Biochemist: The target is a DUF6879 domain-containing protein from Actinomycetes.

Target sequence: MKPITSAEFRSMFRPGSRAWHLELRDTYHVEDEDVPFDLWLRGIPDDFAWRKDWLSFMSEVTSAGTQVQRLRIVTEPLSDYMRWAMALDPGNIEAGEEVRYVPRAQVAERPLPAEDCWLFDDHLLVLSLFKPDGRGAGYAVEDDPEQLTLYRATRDDLWPRAVPYTEYRPATT

Starting minibinder: MSPEEQTRKEKLLQGLQAAYFRSKSPEMKKKIRDILKKILADPDIDLDAATEEFKRFVAEDEAQ

Predicted structure:
Amino acid sequence: MKPITSAEFRSMFRPGSRAWHLELRDTYHVEDEDVPFDLWLRGIPDDFAWRKDWLSFMSEVTSAGTQVQRLRIVTEPLSDYMRWAMALDPGNIEAGEEVRYVPRAQVAERPLPAEDCWLFDDHLLVLSLFKPDGRGAGYAVEDDPEQLTLYRATRDDLWPRAVPYTEYRPATT
Amino acid sequence: MSPEEQTRKEKLLQGLQAAYFRSKSPEMKKKIRDILKKILADPDIDLDAATEEFKRFVAEDEAQ
């Protein structure tokens, strides 16, 4: 796989294309999220202004005709991080993303890919890499045909089965 | 802590968060993050002292 910059990654969002995003972890430790997440856990009100860069980019690309789809694979009951992610989702949706959930238990019959991804149409696979502790490790283009086949099959199986944010009611037990 | 003091703490933390994301200095971001964590860890934090420290960081960051 070939590492890429954030600017190279963002250049891949093109009018008329589909950007499908797979999130596999129950918890992440992204550096710029640590402060807002810690405040949210303590009940401190947040207007989410810190998200403006990402949400402005999403608004731009979705308005220009990129279909952006986000799938969150979750363990129920939700982790604190995923409860927080649900609180962020309205901003993503307002920016034009489609957000859906799959409880991990409902897809236990099939293997999941090892890494988070952005799959652009059927041919460009970008891995979102994370260290074991959940800290970000950058983006990389994956050109292995077997990996591309696995991620396409995962998208085509899971996306139709996934529950839209507005309908998703996480189990509490 | 009284409801008034809790409101002051919340506003201070929100101000520190905003300053954290506005700053272009990695060193200043670390200083702001460290005071944020100190305030969160100490339920009896001296809010007057913390507010003055925040004002000093903002002034230092704007001078860069």
């Amino acid at each position: 796989m070939k590492p890429i910059t954030s600017a190279e990654f963002r250049s891949m969002f093109r009018p008329g294309s589909r950007a499908w995003h797979l999130e596999l972890r129950d918890t992440y430790h992204v550096e710029d999220e640590d402060v807002p997440f810690d405040l949210w856990l303590r009940g401190i009100p947040d207007d989410f202004a810190w998200r403006k860069d990402w949400l402005s980019f999403m608004s731009e690309v979705t308005s220009a005709g990129t279909q952006v789809q986000r799938l969150r694979i979750v363990t129920e009951p939700l982790s604190d991080y995923m409860r927080w992610a649900m609180a962020l989702d309205p901003g993503n949706i307002e920016a034009g993303e489609e957000v859906r959930y799959v409880p991990r238990a409902q897809v236990a019959e099939r293997p999941l890919p090892a890494e988070d991804c952005w799959l652009f149409d059927d041919h460009l696979l970008v891995l979102s890499l994370f260290k074991p502790d959940g800290r970000g490790a950058g983006y990389a283009v994956e050109d292995d045909p077997e990996q591309l086949t696995l991620y396409r099959a995962t998208r085509d199986d899971l996306w139709p089965r996934a529950v839209p944010y507005t309908e998703y009611r996480p189990a509490t037990t | 802590m009284s409801p008034e003091e809790q409101t002051r703490k919340e506003k201070l933390l929100q101000g520190l968060q905003a300053a954290y994301f506005r700053s272009k200095s990695p060193e200043m971001k670390k200083k702001i993050r460290d005071i944020l964590k100190k305030i969160l860890a100490d339920p009896d934090i001296d809010l007057d002292a913390a507010t003055e420290e925040f004002k000093r960081f903002v002034a230092e960051d704007e001078a860069q």

Structural biologist: All structures and binding changes here come from a computational model's assessment of predicted interfaces, not from measurement.

Biochemist: The first round changes binder Leu40 to Glu, in helix 2. What happens?

Structural biologist: It is predicted to bind far worse. Leucine rests against target Leu39 and Arg42, with a backbone hydrogen bond to that arginine. Glutamate leaves no reliable pose, perhaps because charge suits this greasy contact poorly.

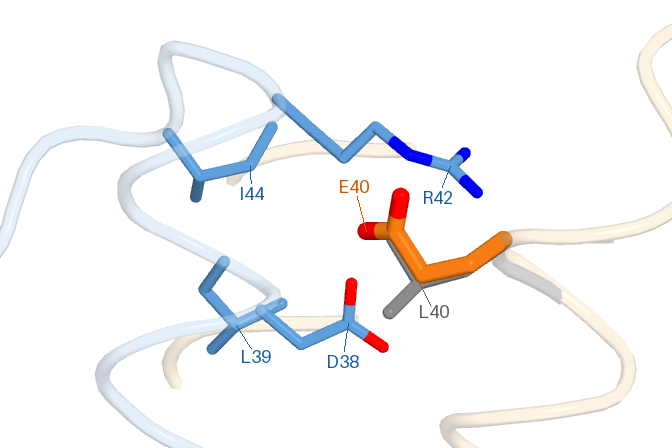
Leu40 to Glu overlaid on the earlier pose, with the old side chain gray, the new one orange, and target Asp38, Leu39, Arg42 and Ile44 blue. In every panel, a dashed line is a polar contact in that particular model; the text counts only contacts that most of the models share.

Biochemist: And Leu40 to Arg?

Structural biologist: That is computed to be strongly unfavorable too, and the placement is uncertain. Since both charges fail, leucine's nonpolar surface probably matters.

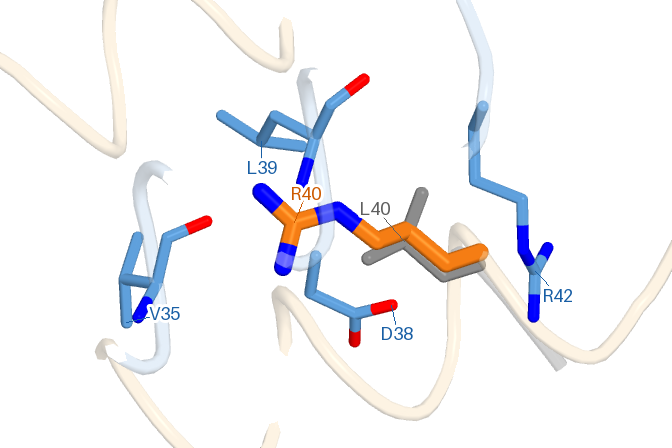
Leu40 to Arg overlaid on the earlier pose, near target Leu39 and Arg42.

Biochemist: What about Glu10 to Asn with Arg33 to Pro?

Structural biologist: The modelled interaction gets much weaker. Binder Glu10, in helix 1, only grazes target Ile44 and Pro45, while Arg33, in helix 2, forms a salt bridge with target Asp34 and touches Val35. The variant has no dependable pose. Proline may disrupt the helix, but the two changes cannot be separated.

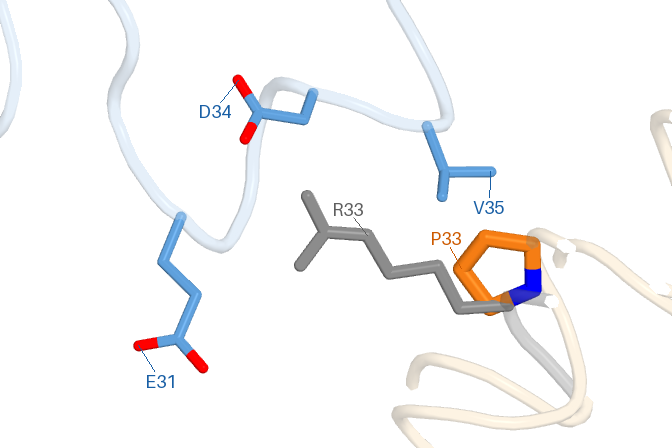
Arg33 to Pro, with target Glu31, Asp34 and Val35.

Biochemist: Arg33 to His, alone?

Structural biologist: It is far less likely to bind, by the model, which cannot place it securely. Histidine is shorter and mostly neutral, so it probably cannot sustain the bridge to target Asp34.

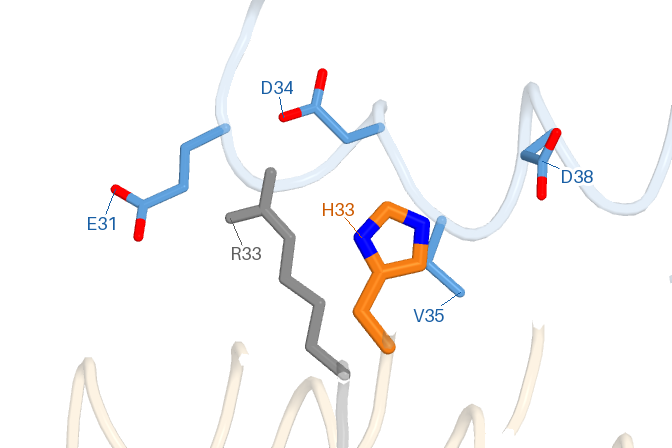
Arg33 to His, near target Asp34 and Val35.

Biochemist: How does Gln17 to Leu fare, in helix 1?

Structural biologist: It is predicted to bind worse. Glutamine lies against target Val35 and Leu39 and hydrogen-bonds to Asp46. Leucine touches target Val35 and Pro36 but cannot make that bond, a likely cost. Binder Glu10 gains contact with target Ile44, while binder Phe21 and Arg33 lose target Pro36 and Val35, respectively.

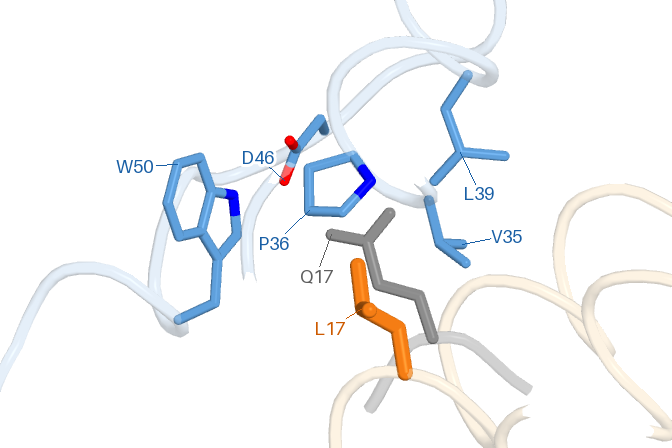
Gln17 to Leu, with target Val35, Pro36, Leu39 and Asp46.

Biochemist: One turn along, Tyr20 to Gln?

Structural biologist: The change is computed to be highly unfavorable, leaving no trustworthy pose. The tyrosine only brushes target Glu31 and Asp32, so its contacts don't explain a loss this large.

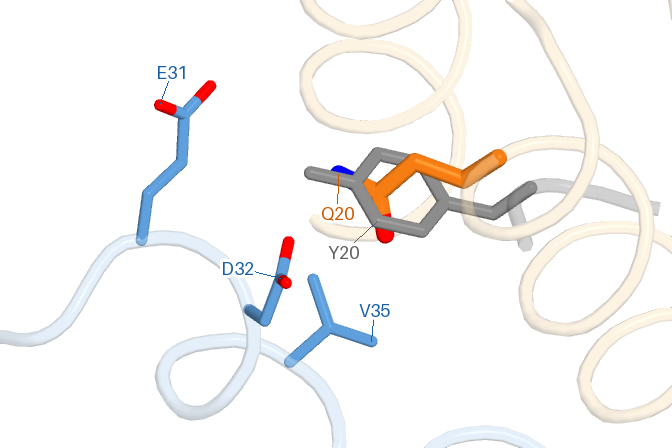
Tyr20 to Gln, with target Glu31, Asp32 and Val35.

Biochemist: Next door, Phe21 to Met?

Structural biologist: Predicted binding is far worse. The binder's ring nestles against target Asp32, Pro36 and Trp50. With methionine the docking is uncertain, suggesting that a flexible chain cannot replace that flat surface.

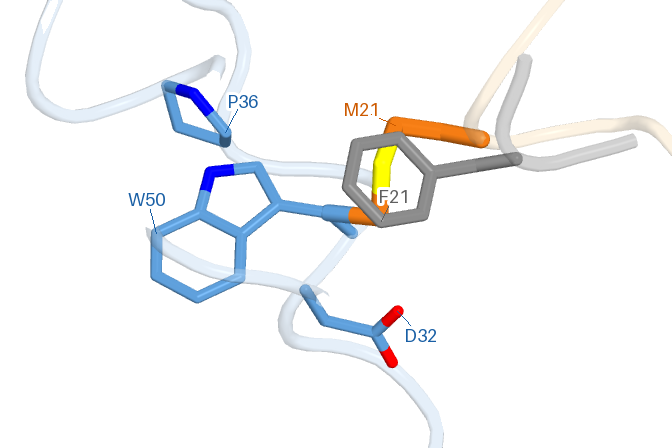
Phe21 to Met, with target Asp32, Pro36 and Trp50.

Biochemist: And Phe21 to Tyr?

Structural biologist: The modelled interaction weakens sharply, again without a reliable pose. Tyrosine adds only a hydroxyl, so the site may lack room or a partner for it.

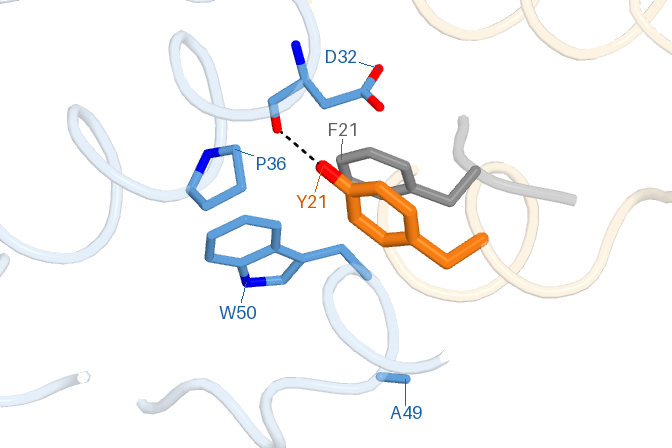
Phe21 to Tyr, with target Asp32, Pro36, Ala49 and Trp50.

Biochemist: What does Glu10 to Phe do?

Structural biologist: It makes binding much less likely, by the model. The light touch on target Ile44 and Pro45 gives way to an uncertain placement. A bulky ring may not fit beside that loop.

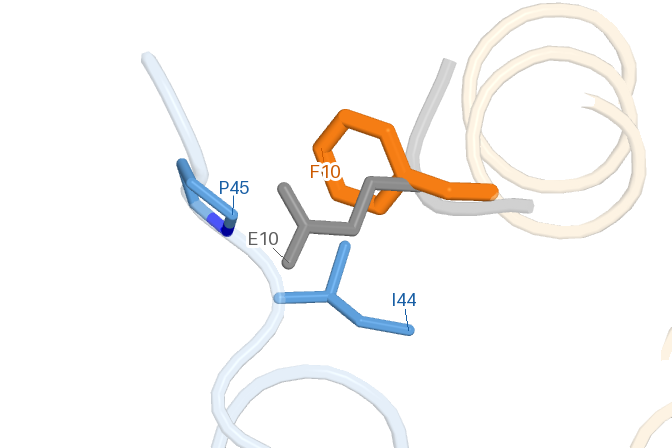
Glu10 to Phe, with target Ile44 and Pro45.

Biochemist: And Arg33 to Lys?

Structural biologist: It is predicted to bind far better, and replaces the start as the running best. Lysine keeps both the salt bridge to target Asp34 and the contact with Val35, so the contacts alone don't explain the gain. Its smaller charged tip may fit more easily.

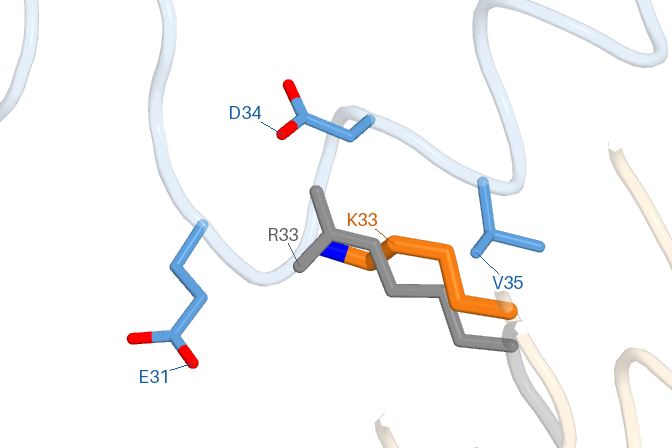
Arg33 to Lys, with target Glu31, Asp34 and Val35.

Biochemist: On that background, Glu10 to Ile?

Structural biologist: The modelled interaction gets stronger, and the change is kept. In the Lys33 design, glutamate already leans on target Ile44, and isoleucine does likewise. It plausibly offers a better nonpolar match without phenylalanine's bulk.

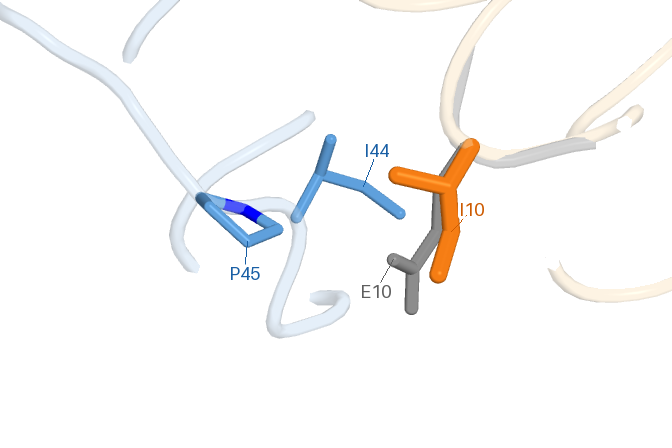
Glu10 to Ile, with target Ile44 and Pro45.

Biochemist: What about Leu36 to Val, in helix 2?

Structural biologist: Predicted binding is about the same, so leucine stays. It sits against target Leu39, whereas the shorter valine only skims Val35 and Leu39. Meanwhile binder Leu40 gains contact with target Asp38, and binder Lys33 nears the like-charged target Arg135. These shifts may cancel.

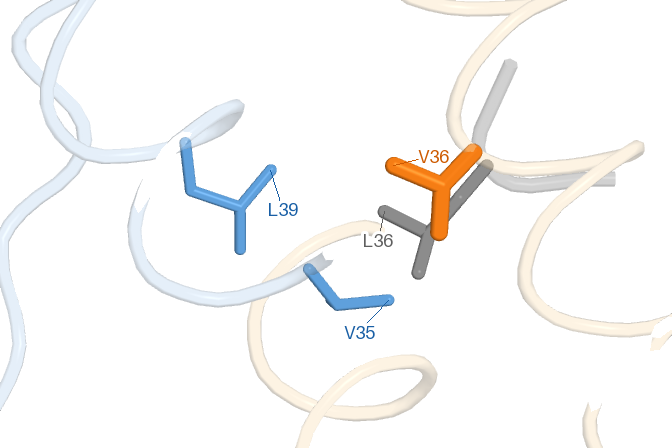
Leu36 to Val, with target Val35 and Leu39.

Biochemist: Leu13 to Lys, in helix 1?

Structural biologist: That is computed to be very unfavorable. Leucine covers target Leu39 and Ile44, and lysine yields no convincing pose. Burying a charge against those hydrophobic residues is probably costly.

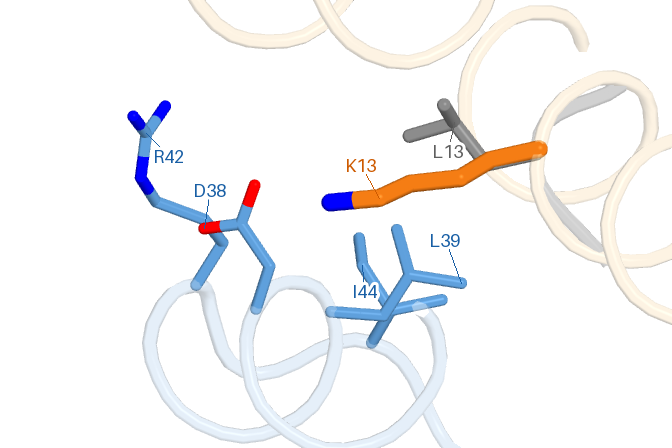
Leu13 to Lys overlaid on the earlier pose, near target Leu39, Arg42 and Ile44.

Biochemist: How about Phe21 to Trp?

Structural biologist: It is predicted to bind much worse, with no settled placement. The double ring may be too large for the space by target Asp32, Pro36 and Trp50.

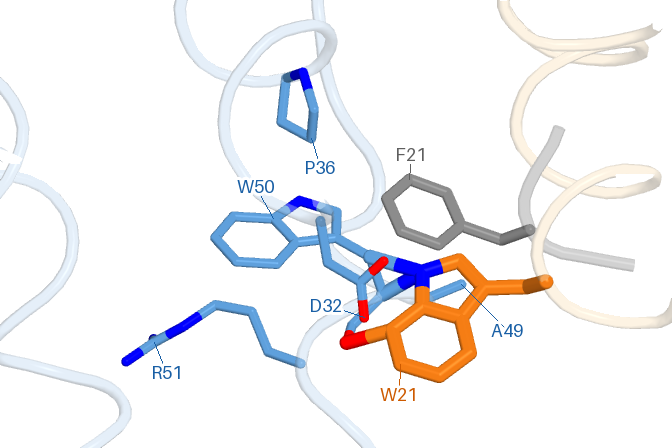
Phe21 to Trp, near target Asp32, Pro36 and Trp50.

Biochemist: And Phe21 to Lys?

Structural biologist: By the model, binding is far less likely. The binder adopts a different pose, where lysine has no lasting target contact. The phenyl ring seems to help anchor the original arrangement.

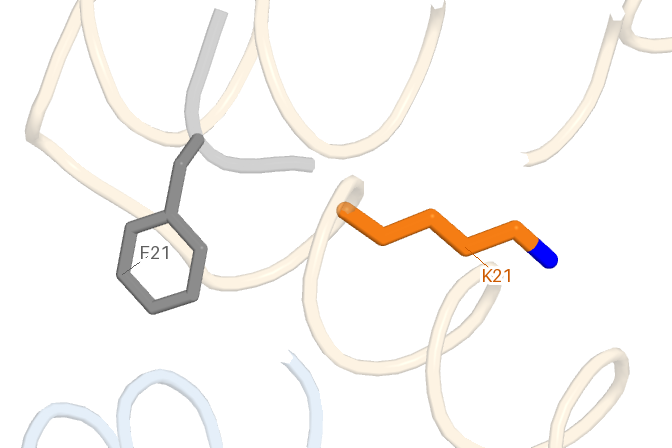
Phe21 to Lys, with the old binder overlaid on the new pose.

Biochemist: What of Phe21 to Leu with Leu40 to Pro?

Structural biologist: Together they greatly weaken the modelled interaction. Binder Leu21 keeps the ring's partners, but Pro40 hardly reaches target Arg42 and loses the backbone hydrogen bond. Binder positions 36 and 40 both lose target Leu39. New contacts, from binder Lys29 to target Glu31 and Asp32 and from binder Lys33 to target Asp34, don't compensate. Proline may distort helix 2, though neither change is tested alone.

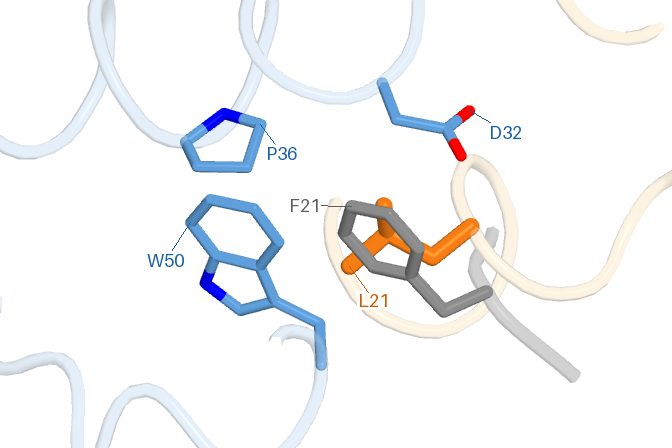
Phe21 to Leu, with target Asp32, Pro36 and Trp50.

Biochemist: And Thr7 to Glu with Ile35 to Leu?

Structural biologist: The pair is computed to be favorable and joins the running best. Neither binder position, in helices 1 and 2 respectively, steadily touches the target before or after, although binder Leu40 gains contact with target Asp38. The effect may be indirect, and neither change can take sole credit.

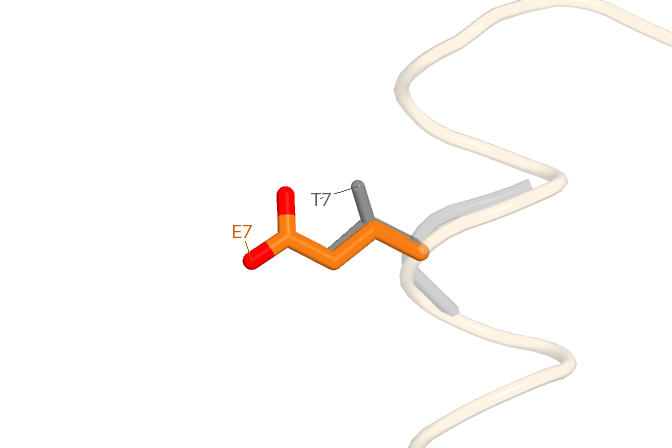
Thr7 to Glu, with no target residue near enough to draw.

Biochemist: What does Phe21 to Tyr do on this background?

Structural biologist: It is again predicted to bind far worse. Tyrosine keeps target Trp50 but loses Asp32 and Pro36. Binder Ile10 loses target Ile44, and hydrogen bonds vanish from binder Gln17 to target Asp46 and from binder Tyr20 to target Asp32. The hydroxyl appears to unsettle much of helix 1's interface.

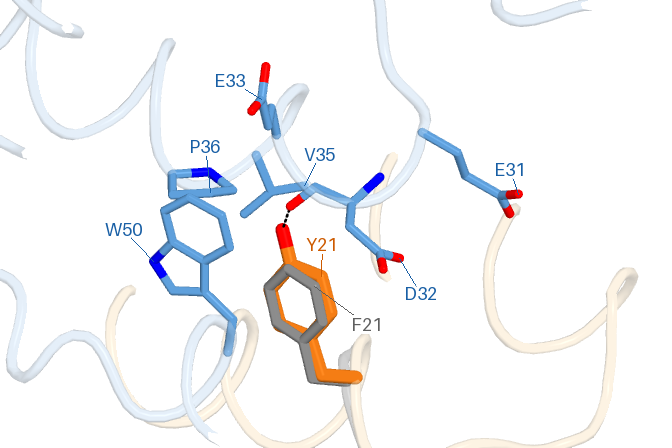
Phe21 to Tyr, near target Asp32, Val35, Pro36 and Trp50.

Biochemist: And Phe21 to His with Leu40 to Met?

Structural biologist: This round is computed to be strongly unfavorable. Histidine retains only target Trp50, and binder Tyr20 loses its bond to target Asp32. Methionine keeps target Leu39 and Arg42, including the backbone bond, but loses Asp38. Earlier rounds cast suspicion on the more polar ring, without isolating it.

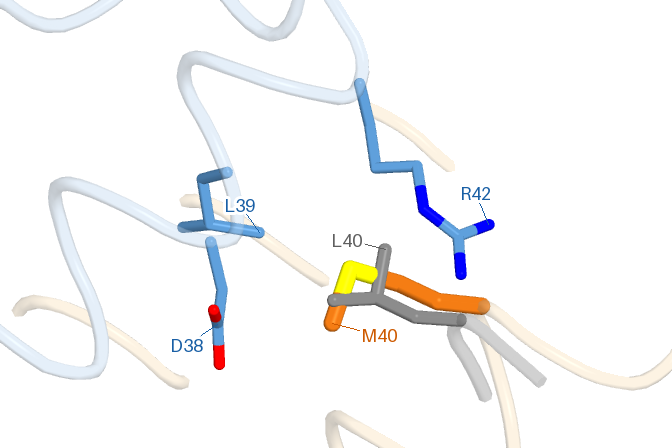
Leu40 to Met, with target Asp38, Leu39 and Arg42.

Biochemist: Which design is best overall?

Structural biologist: The one carrying Thr7 to Glu, Glu10 to Ile, Arg33 to Lys and Ile35 to Leu. It has a confidently modelled interface and is predicted to bind far better than the start.

Its sequence: MSPEEQERKIKLLQGLQAAYFRSKSPEMKKKIKDLLKKILADPDIDLDAATEEFKRFVAEDEAQ

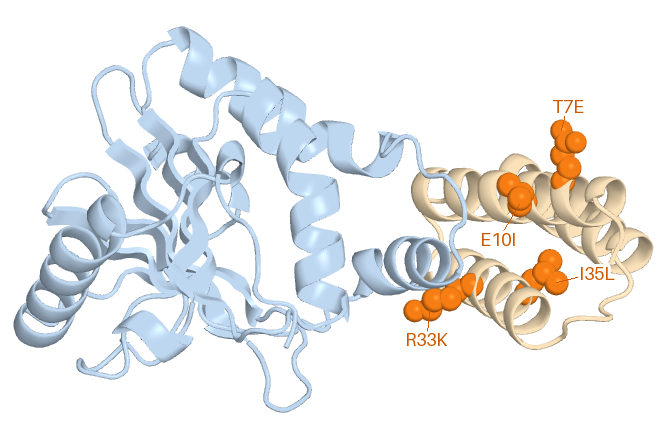
The final complex, with the target pale blue, the binder pale orange and the side chains that differ from the start as orange spheres.

Biochemist: So what does this target want from a binder?

Structural biologist: The predictions favor aliphatic side chains over target Leu39 and Ile44, supplied by binder Ile10, Leu13, Leu36 and Leu40, with valine tolerated at 36. Against target Pro36 and Trp50, they prefer binder Phe21 to every replacement tried.

Around that core they favor specific polar partners: binder Gln17 for target Asp46, binder Tyr20 for target Asp32, and binder Lys33, rather than arginine or histidine, for target Asp34. They argue against charge at binder positions 13 and 40, phenylalanine at 10 and, less certainly, proline in helix 2.